Nanobody design against a Nitrospirota hemerythrin family protein

The target is a hemerythrin family protein from Nitrospirota, or possibly one domain of it.

Target sequence: MPLISWNDTLSVHIWEFDEHHKKIINLLNGLYDAISAKKGSTIVEPVIVELIDYTRYHFAAEEKLMNKYSFPGVSGHEHEHKELIAKVVDFQEQFRAGKAKIDFSLLNFLKTWLTKHIMGTDKKYSSFLKEKGIR

Starting nanobody, numbered sequentially along the chain: EVQLVESGGGLVQAGGSLRLSCAASGRTDSLRYMGWFRQAPGKERTFVARISLIYGITYYADSVKGRFTISRDNAKNTVYLQMNSLKPEDTAIYYCAAKEGYGGGEKYDYWGQGTQVTVSS

Predicted starting complex, target first:
Amino acid sequence: MPLISWNDTLSVHIWEFDEHHKKIINLLNGLYDAISAKKGSTIVEPVIVELIDYTRYHFAAEEKLMNKYSFPGVSGHEHEHKELIAKVVDFQEQFRAGKAKIDFSLLNFLKTWLTKHIMGTDKKYSSFLKEKGIR
Amino acid sequence: EVQLVESGGGLVQAGGSLRLSCAASGRTDSLRYMGWFRQAPGKERTFVARISLIYGITYYADSVKGRFTISRDNAKNTVYLQMNSLKPEDTAIYYCAAKEGYGGGEKYDYWGQGTQVTVSS
């Protein structure tokens, strides 16, 4: 059973961003599978690195579009993005220093953050951009 | 040592399509990303697209999203760039690049010699 199953309640009604979210979910589910199968760090760490890289790519795409159309909530949205990135960078540093593990605690944090961010914060730009004809 | 060989460049009219190929040879088992960059006359080299060789995750520059598709054939260590709806501003030398390490950034370890793409109006 995957950690997160895609369903239409997760859609932000923007094709590109829904596709990005699906890829992030698939990477997170892949990380869950690797940890559940007790794979070593040579398999698990590359998955988290890819997840971080793609998340940055996705955040940049969202921020660019929100700024392009002057979405009023952009500063709050960017703040949430910066907070997550800071936390995952700090985790990565601690992991490489031997002070943290890639485990289910990290997975639960990422799952919770991602689902709350998509369902709450991302949906705020949905109706605004839809009103401007952006899909 | 890794060697990258591009092919498929040429002259095409605006609105047309081309498919670039990049074959990797040598010690390819350590490669993690392959991708395409381009350099227009008098301009800096810029990112076009990349693909994770393990996960198949693709990344695109904004200027090519929806028009270009990067794909791979891991059995032959080859990546492709399908370029549709070509515009004159896509005219450039297209370089294949490959990276051994994980992580973002533009620090690619290996580069091809490039293939010219010219889009006429």

Every structure and every statement about binding here comes from computational prediction, not measurement.

Round 1 tests p.Tyr55Ile in the binder's CDR2, and predicted binding moves sharply downward from the starting design. Tyr55 lies against the target's helical residues Pro46, Val47 and Glu50 and forms a hydrogen bond to the backbone of Val47. With isoleucine, the model cannot place the nanobody reliably. Hydrophobicity alone seems insufficient here, perhaps because a short, branched side chain cannot cover the surface that a flat ring does.

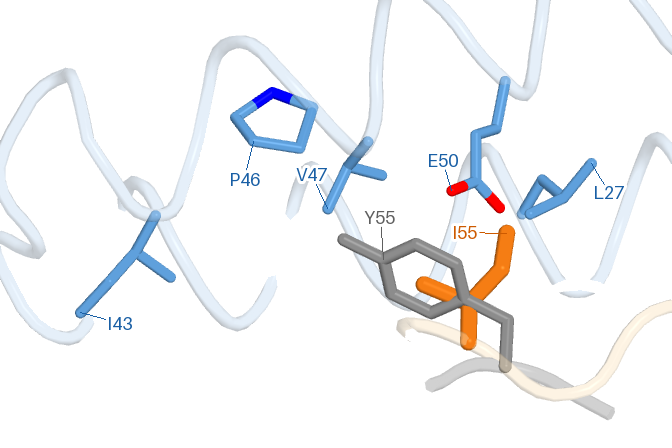
The p.Tyr55Ile site with target Leu27, Ile43, Pro46, Val47 and Glu50, showing the old side chain in gray, the new one in orange and target residues in blue. Dashes in these pictures mark polar contacts in a single prediction; the text goes by what most predictions agree on, which may be fewer bonds.

Round 2 makes p.Tyr33Lys in CDR1, and for this variant modelled binding stays about the same. Tyr33 rests on the target's Glu50 and hydrogen-bonds to both Glu50 and Asp53. Lysine might seem a natural partner for these acids, yet it finds no lasting contact. The binder's Ser52 gains a hydrogen bond to Glu50, which may partly compensate, while its Tyr55 loses contact with Pro46 and the Val47 backbone and its Tyr102 leaves Val49. The starting design remains the running best.

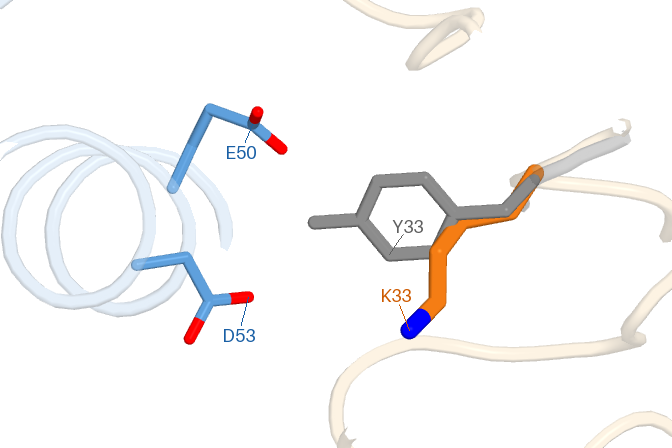
The p.Tyr33Lys site with target Glu50 and Asp53.

Round 3 introduces p.Gly104Phe in CDR3. Judged against the running best, it weakens predicted binding. The backbone hydrogen bond from this position to the target's Asp53 survives, but the new ring adds no contact. The binder gains hydrogen bonds from Ser52 to Glu50 and from the Gly103 backbone to Asp53, while Tyr55 again loses Pro46 and the Val47 backbone. Round 2 shows those same losses without a penalty, so the contacts do not fully explain the decline.

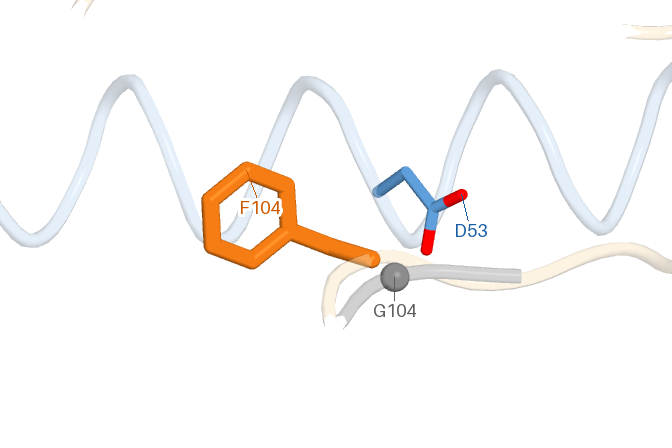
The p.Gly104Phe site with target Asp53.

Round 4 changes the neighboring glycine with p.Gly103Ile, and the variant is expected to bind much more weakly. Gly103 only grazes the target's Val49 and Asp53. Isoleucine presses against Asp53, and the binder's Gly104 loses its backbone hydrogen bond to that residue. A hydrocarbon is a poor partner for a carboxylate, and this loop may also need the flexibility of glycine. Neither CDR3 glycine substitution is kept.

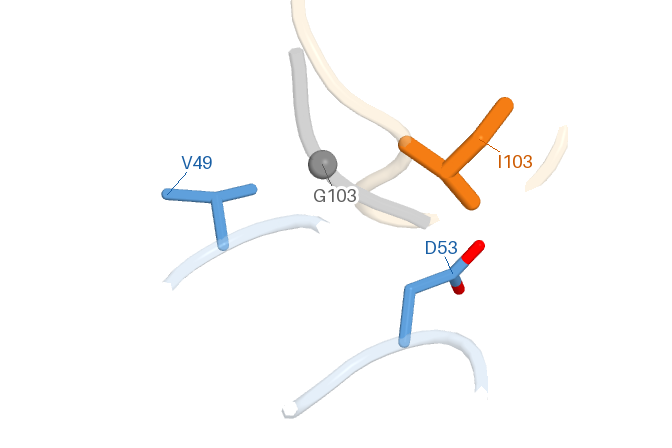
The p.Gly103Ile site with target Val49 and Asp53.

Round 5 tests p.Thr58Glu in CDR2, and the direction of predicted binding is upward. Thr58 brushes the target's Lys23 and Tyr54, and glutamate is just as peripheral, brushing the target's Tyr54 and Tyr57. No salt bridge to Lys23 appears. Elsewhere, the binder's Ser52 gains its hydrogen bond to Glu50 and Gly104 loses its bond to Asp53. The benefit may be indirect, since the glutamate's own contacts do not account for it. This variant becomes the running best.

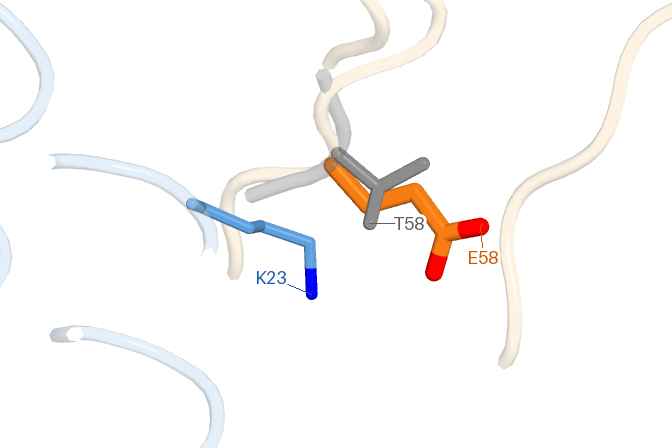
The p.Thr58Glu site with target Lys23.

Round 6 combines p.Arg50Leu + p.Ile57Pro, both in CDR2, and modelled binding deteriorates severely. The binder's Arg50 has only marginal contact with the target's Asp53, whereas its Ile57 nestles against the target's Leu27, Glu50 and Tyr54. The variant has no dependable binding orientation. Proline could distort the backbone and shrink that hydrophobic contact, and leucine removes a positive charge near an acid, but the two effects cannot be separated.

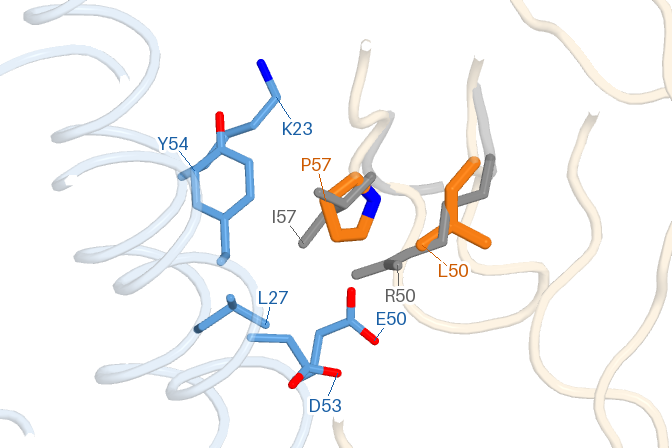
The p.Arg50Leu + p.Ile57Pro variant laid onto the earlier design's pose, with target Lys23, Leu27, Glu50, Asp53 and Tyr54.

Round 7 pairs p.Tyr33Lys + p.Tyr59Asn, which greatly diminishes predicted binding relative to the running best. Tyr59, in the binder's CDR2, hydrogen-bonds to the target's Glu50 and lies against the target's Asp53, Tyr54 and Tyr57. With both Tyr33 and Tyr59 replaced, no convincing complex emerges. Because p.Tyr33Lys alone is tolerated in the starting design, suspicion falls on the asparagine, which is polar but lacks tyrosine's reach and ring surface. A joint effect remains possible.

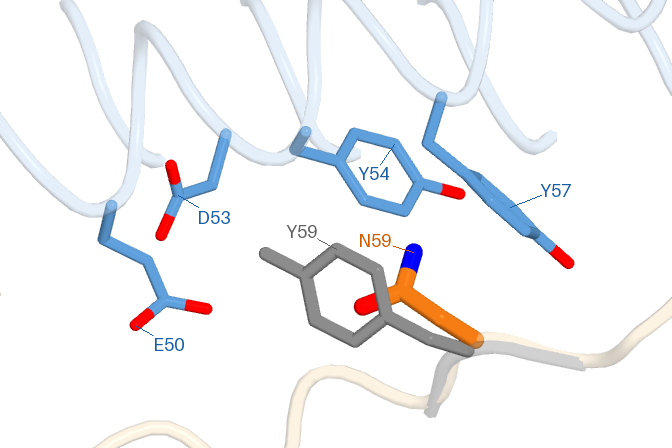
The p.Tyr59Asn site, with the variant laid onto the earlier design's pose, and target Glu50, Asp53, Tyr54 and Tyr57.

Round 8 makes p.Arg32Lys in CDR1, and the variant is expected to bind about as well as the running best. In that design, Arg32 forms salt bridges with the target's Glu50 and Asp53, hydrogen-bonds to the Pro46 backbone and leans on Val49 and Glu50. Lysine keeps the charge but holds none of these contacts consistently. The binder's Ile57 picks up the target's Lys23 and Gly104 regains its bond to Asp53, while Ser52 loses Glu50. Arginine stays, though its contacts appear less important than they look.

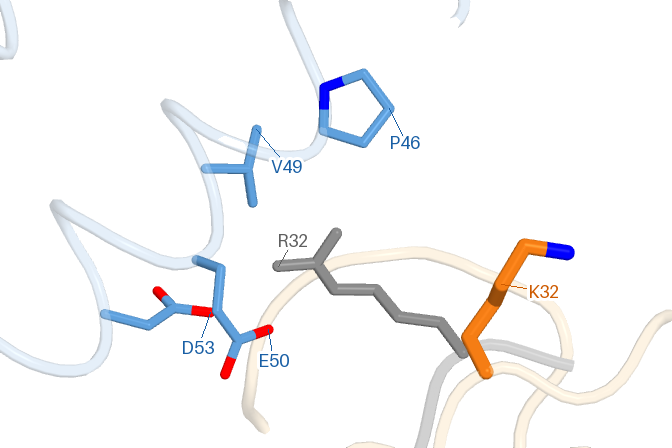
The p.Arg32Lys site with target Pro46, Val49, Glu50 and Asp53.

Round 9 tests p.Ile57Lys, and predicted binding turns steeply downward. The binder's Ile57 sits against the target's Leu27, Glu50 and Tyr54, and with lysine in its place the model finds no trustworthy arrangement. Despite the nearby acid, this site probably favors a nonpolar side chain, since burying a charge against leucine and tyrosine is costly. That reading is also compatible with round 6, where the isoleucine is likewise removed.

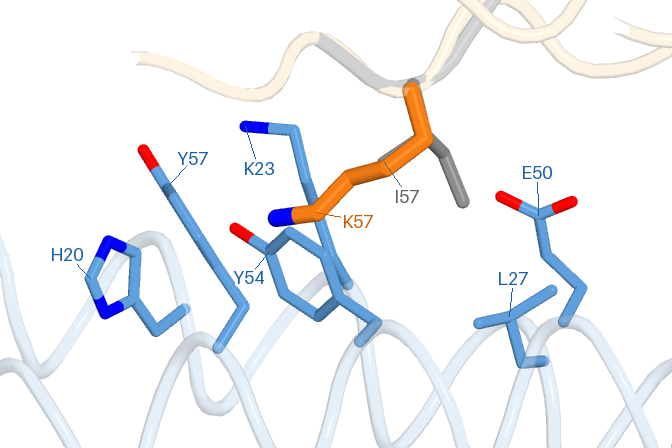
The p.Ile57Lys variant laid onto the earlier design's pose, with target His20, Lys23, Leu27, Glu50, Tyr54 and Tyr57.

Round 10 introduces p.Tyr59Leu, and for this variant computed binding deteriorates greatly. The tyrosine's hydrogen bond to the target's Glu50 and its fit against the target's Asp53, Tyr54 and Tyr57 give way to a complex too uncertain to interpret. Leucine offers neither a hydroxyl nor an aromatic face, so either loss could be responsible.

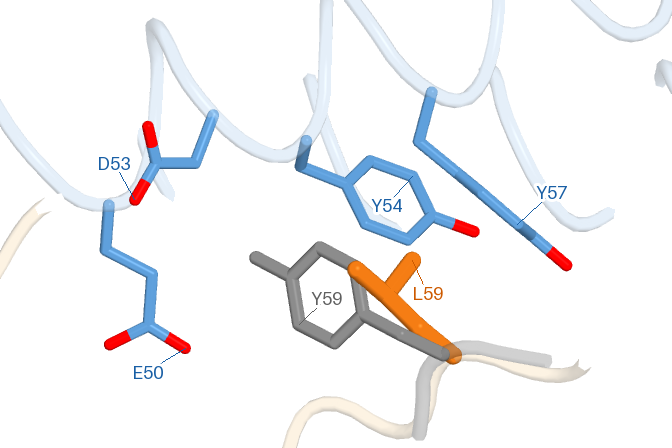
The p.Tyr59Leu site with target Glu50, Asp53, Tyr54 and Tyr57.

Round 11 tries p.Tyr59Phe. Against the running best, it leaves predicted binding far weaker. The ring still meets the target's Asp53, Tyr54 and Tyr57, but the hydrogen bond to Glu50 is gone, and the binder's Tyr33 and Ile57 also lose their hold on Glu50. A new salt bridge from the binder's Arg50 to Asp53, plus packing and a hydrogen bond from Tyr102 to Glu50, do not make up the difference. Since only a hydroxyl is removed, that group probably helps organize the interface around Glu50.

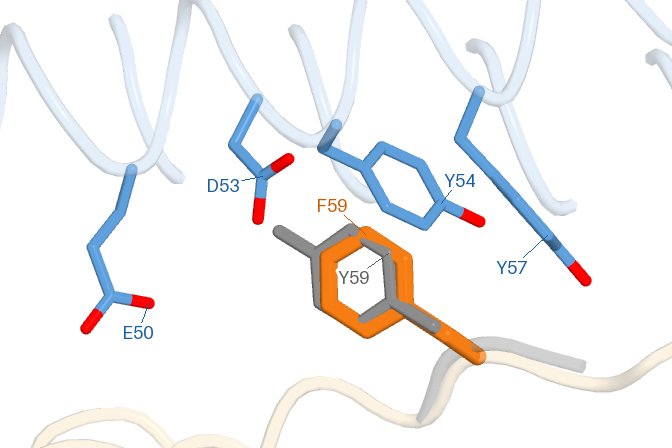
The p.Tyr59Phe site with target Glu50, Asp53, Tyr54 and Tyr57.

Round 12 combines p.Ile54Arg + p.Tyr102Arg, in CDR2 and CDR3 respectively, and the variant is expected to bind better. The binder's Ile54 makes no persistent contact, while arginine there just reaches the target's Thr42, Ile43 and Pro46. Tyr102 rests on the target's Pro46 and Val49, contacts that Arg102 gives up. The binder also loses packing from Tyr55 to Leu27 and from Lys65 to the target's Tyr57. Added positive charge may suit this acidic face, but the contacts do not explain the gain, and neither substitution can be credited alone. Both join p.Thr58Glu in the running best.

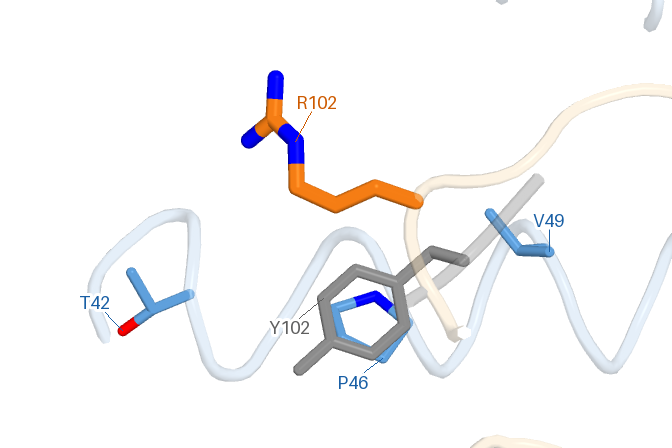
The p.Tyr102Arg site with target Thr42, Pro46 and Val49.

Round 13 pairs p.Arg32Ile + p.Ser52Asp, and predicted binding moves far downward. At this stage, the binder's Arg32 touches the target's Val49 and forms a salt bridge with Asp53, while Ser52, in CDR2, hydrogen-bonds to Glu50. The variant cannot be positioned with confidence. It removes a positive charge and adds a negative one opposite two acids, so repulsion is plausible, though this round cannot apportion the effect.

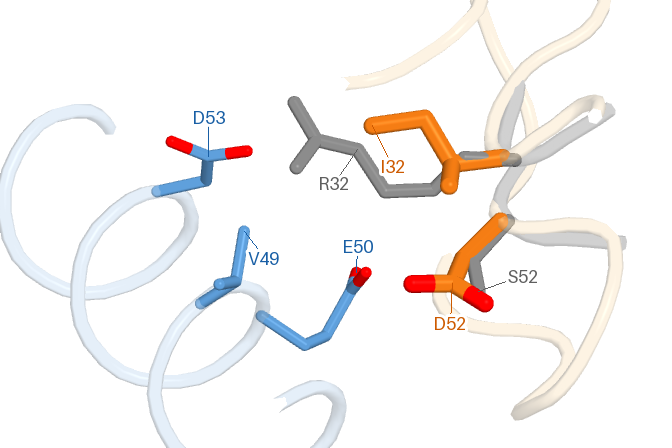
The p.Arg32Ile + p.Ser52Asp variant laid onto the earlier design's pose, with target Val49, Glu50 and Asp53.

Round 14 makes p.Tyr55Phe, and for this variant modelled binding improves. Phenylalanine gives up the hydrogen bond to the target's Val47 backbone, keeps the packing against Pro46, Val47 and Glu50, and now also engages Leu27. Read alongside p.Tyr55Ile, this suggests that the aromatic ring is what matters, and that a ring without a hydroxyl fits this largely nonpolar patch better. The substitution is carried into the running best.

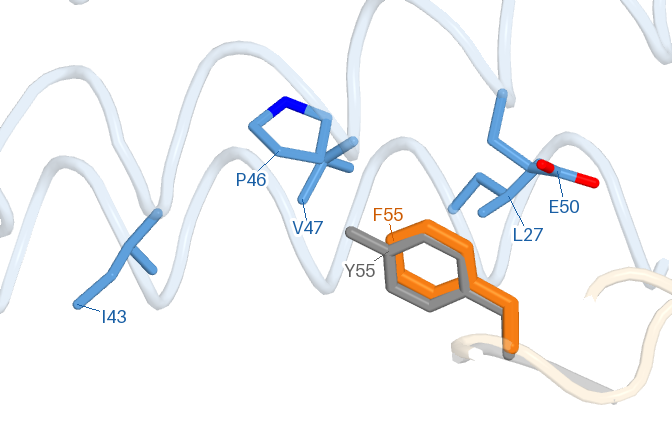
The p.Tyr55Phe site with target Leu27, Ile43, Pro46, Val47 and Glu50.

Round 15 tests p.Ser52Arg, which sharply reduces predicted binding compared with the running best. Ser52 supplies a short hydrogen-bonding side chain to the target's Glu50. Arginine could in principle form a salt bridge there, yet the model settles on no reliable complex. The likely obstacle is size, as the binder's Tyr33, Phe55, Ile57 and Tyr59 already surround that glutamate.

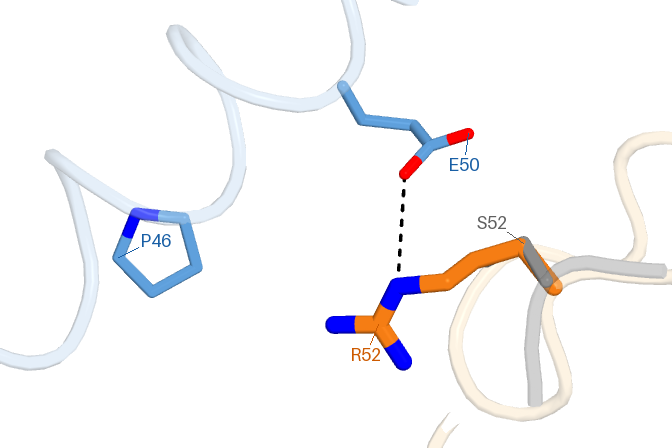
The p.Ser52Arg site with target Pro46 and Glu50.

Round 16 applies p.Tyr59Leu to the updated running best, and the variant is expected to bind much less well. Tyr59 by now also hydrogen-bonds to the backbone of the target's Tyr54. Leucine keeps contact with the target's Tyr54 and Tyr57, but loses that bond, the bond to Glu50 and the packing on Asp53. The binder's framework Asp62 also stops packing against the target's Lys64. Partial hydrophobic contact apparently cannot replace the tyrosine.

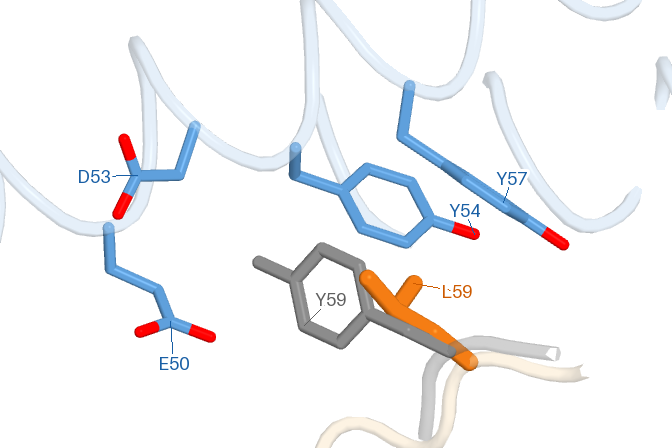
The p.Tyr59Leu site with target Glu50, Asp53, Tyr54 and Tyr57.

Round 17 makes p.Ser52Asp on its own, and the direction of predicted binding is strongly downward. Serine's hydrogen bond to the target's Glu50 is traded for a carboxylate that would probably repel it, and no credible binding mode results. This substitution could therefore account for round 13, leaving the effect of p.Arg32Ile unknown. With both charges disfavored, position 52 appears to need a small, neutral donor.

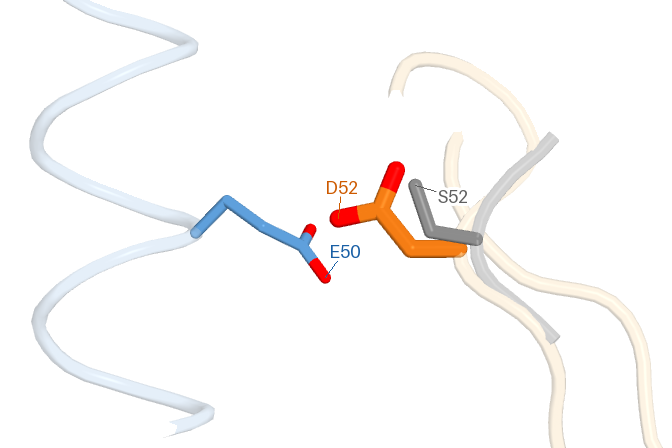
The p.Ser52Asp variant laid onto the earlier design's pose, with target Glu50.

Round 18 applies p.Tyr59Phe to the updated running best, and computed binding deteriorates markedly. The ring retains its contacts with the target's Asp53, Tyr54 and Tyr57, but both hydrogen bonds disappear, to Glu50 and to the Tyr54 backbone. As in round 11, packing alone seems insufficient. Removing a tyrosine hydroxyl thus has opposite predicted effects at binder positions 55 and 59, probably because one ring sits on a mostly nonpolar patch and the other delivers a donor to a carboxylate.

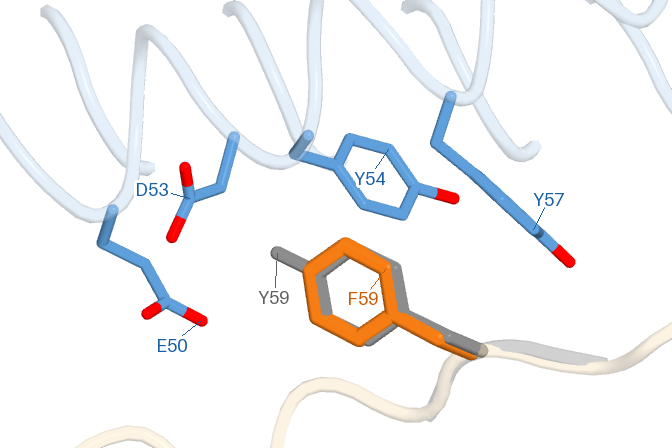
The p.Tyr59Phe site with target Glu50, Asp53, Tyr54 and Tyr57.

The best design overall is the one from round 14, carrying p.Ile54Arg + p.Tyr55Phe + p.Thr58Glu + p.Tyr102Arg. Its interface is modelled with confidence, and it is predicted to bind far better than the starting nanobody.

Final sequence: EVQLVESGGGLVQAGGSLRLSCAASGRTDSLRYMGWFRQAPGKERTFVARISLRFGIEYYADSVKGRFTISRDNAKNTVYLQMNSLKPEDTAIYYCAAKEGRGGGEKYDYWGQGTQVTVSS

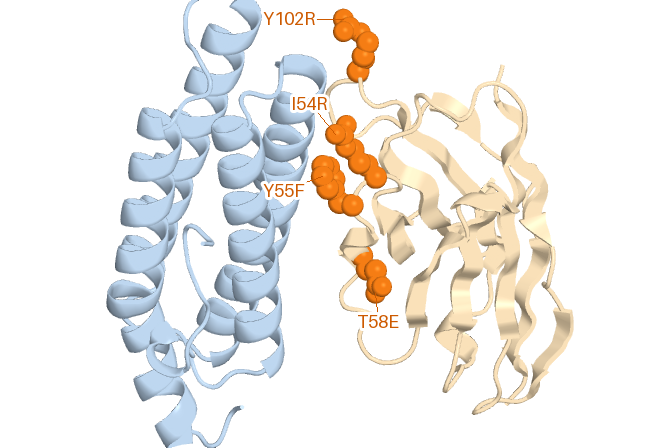
The whole final complex, with the target in pale blue, the binder in pale orange and the side chains that differ from the start as orange spheres.

The predictions favor a binder whose CDR2 closes around the target's Glu50 and covers the helical surface beside it. Binder position 59 wants tyrosine, with its ring against the target's Asp53, Tyr54 and Tyr57 and its hydroxyl available to Glu50. Position 52 wants a small, neutral hydrogen-bond donor such as serine. Position 55 wants an aromatic ring over the target's Leu27, Pro46, Val47 and Glu50, with phenylalanine the best of those tried, and position 57 wants a nonpolar side chain such as isoleucine against the target's Leu27 and Tyr54.

Around that core, the binder's Arg32 and Tyr33 engage the target's acids, although each tolerates lysine individually. In the framework, the Tyr60 backbone hydrogen-bonds to the target's Tyr57, and Asp62 and Lys65 form salt bridges with the target's Lys64 and Glu16, but these positions are untested. The models also favor keeping the binder's Glu58 and the pair of Arg54, which ends up against the target's Pro46, and Arg102, though the reasons are unclear. They argue against aspartate or arginine at binder position 52, isoleucine at 55, lysine at 57, loss of the hydroxyl at 59, and bulky hydrophobic side chains in place of Gly103 or Gly104.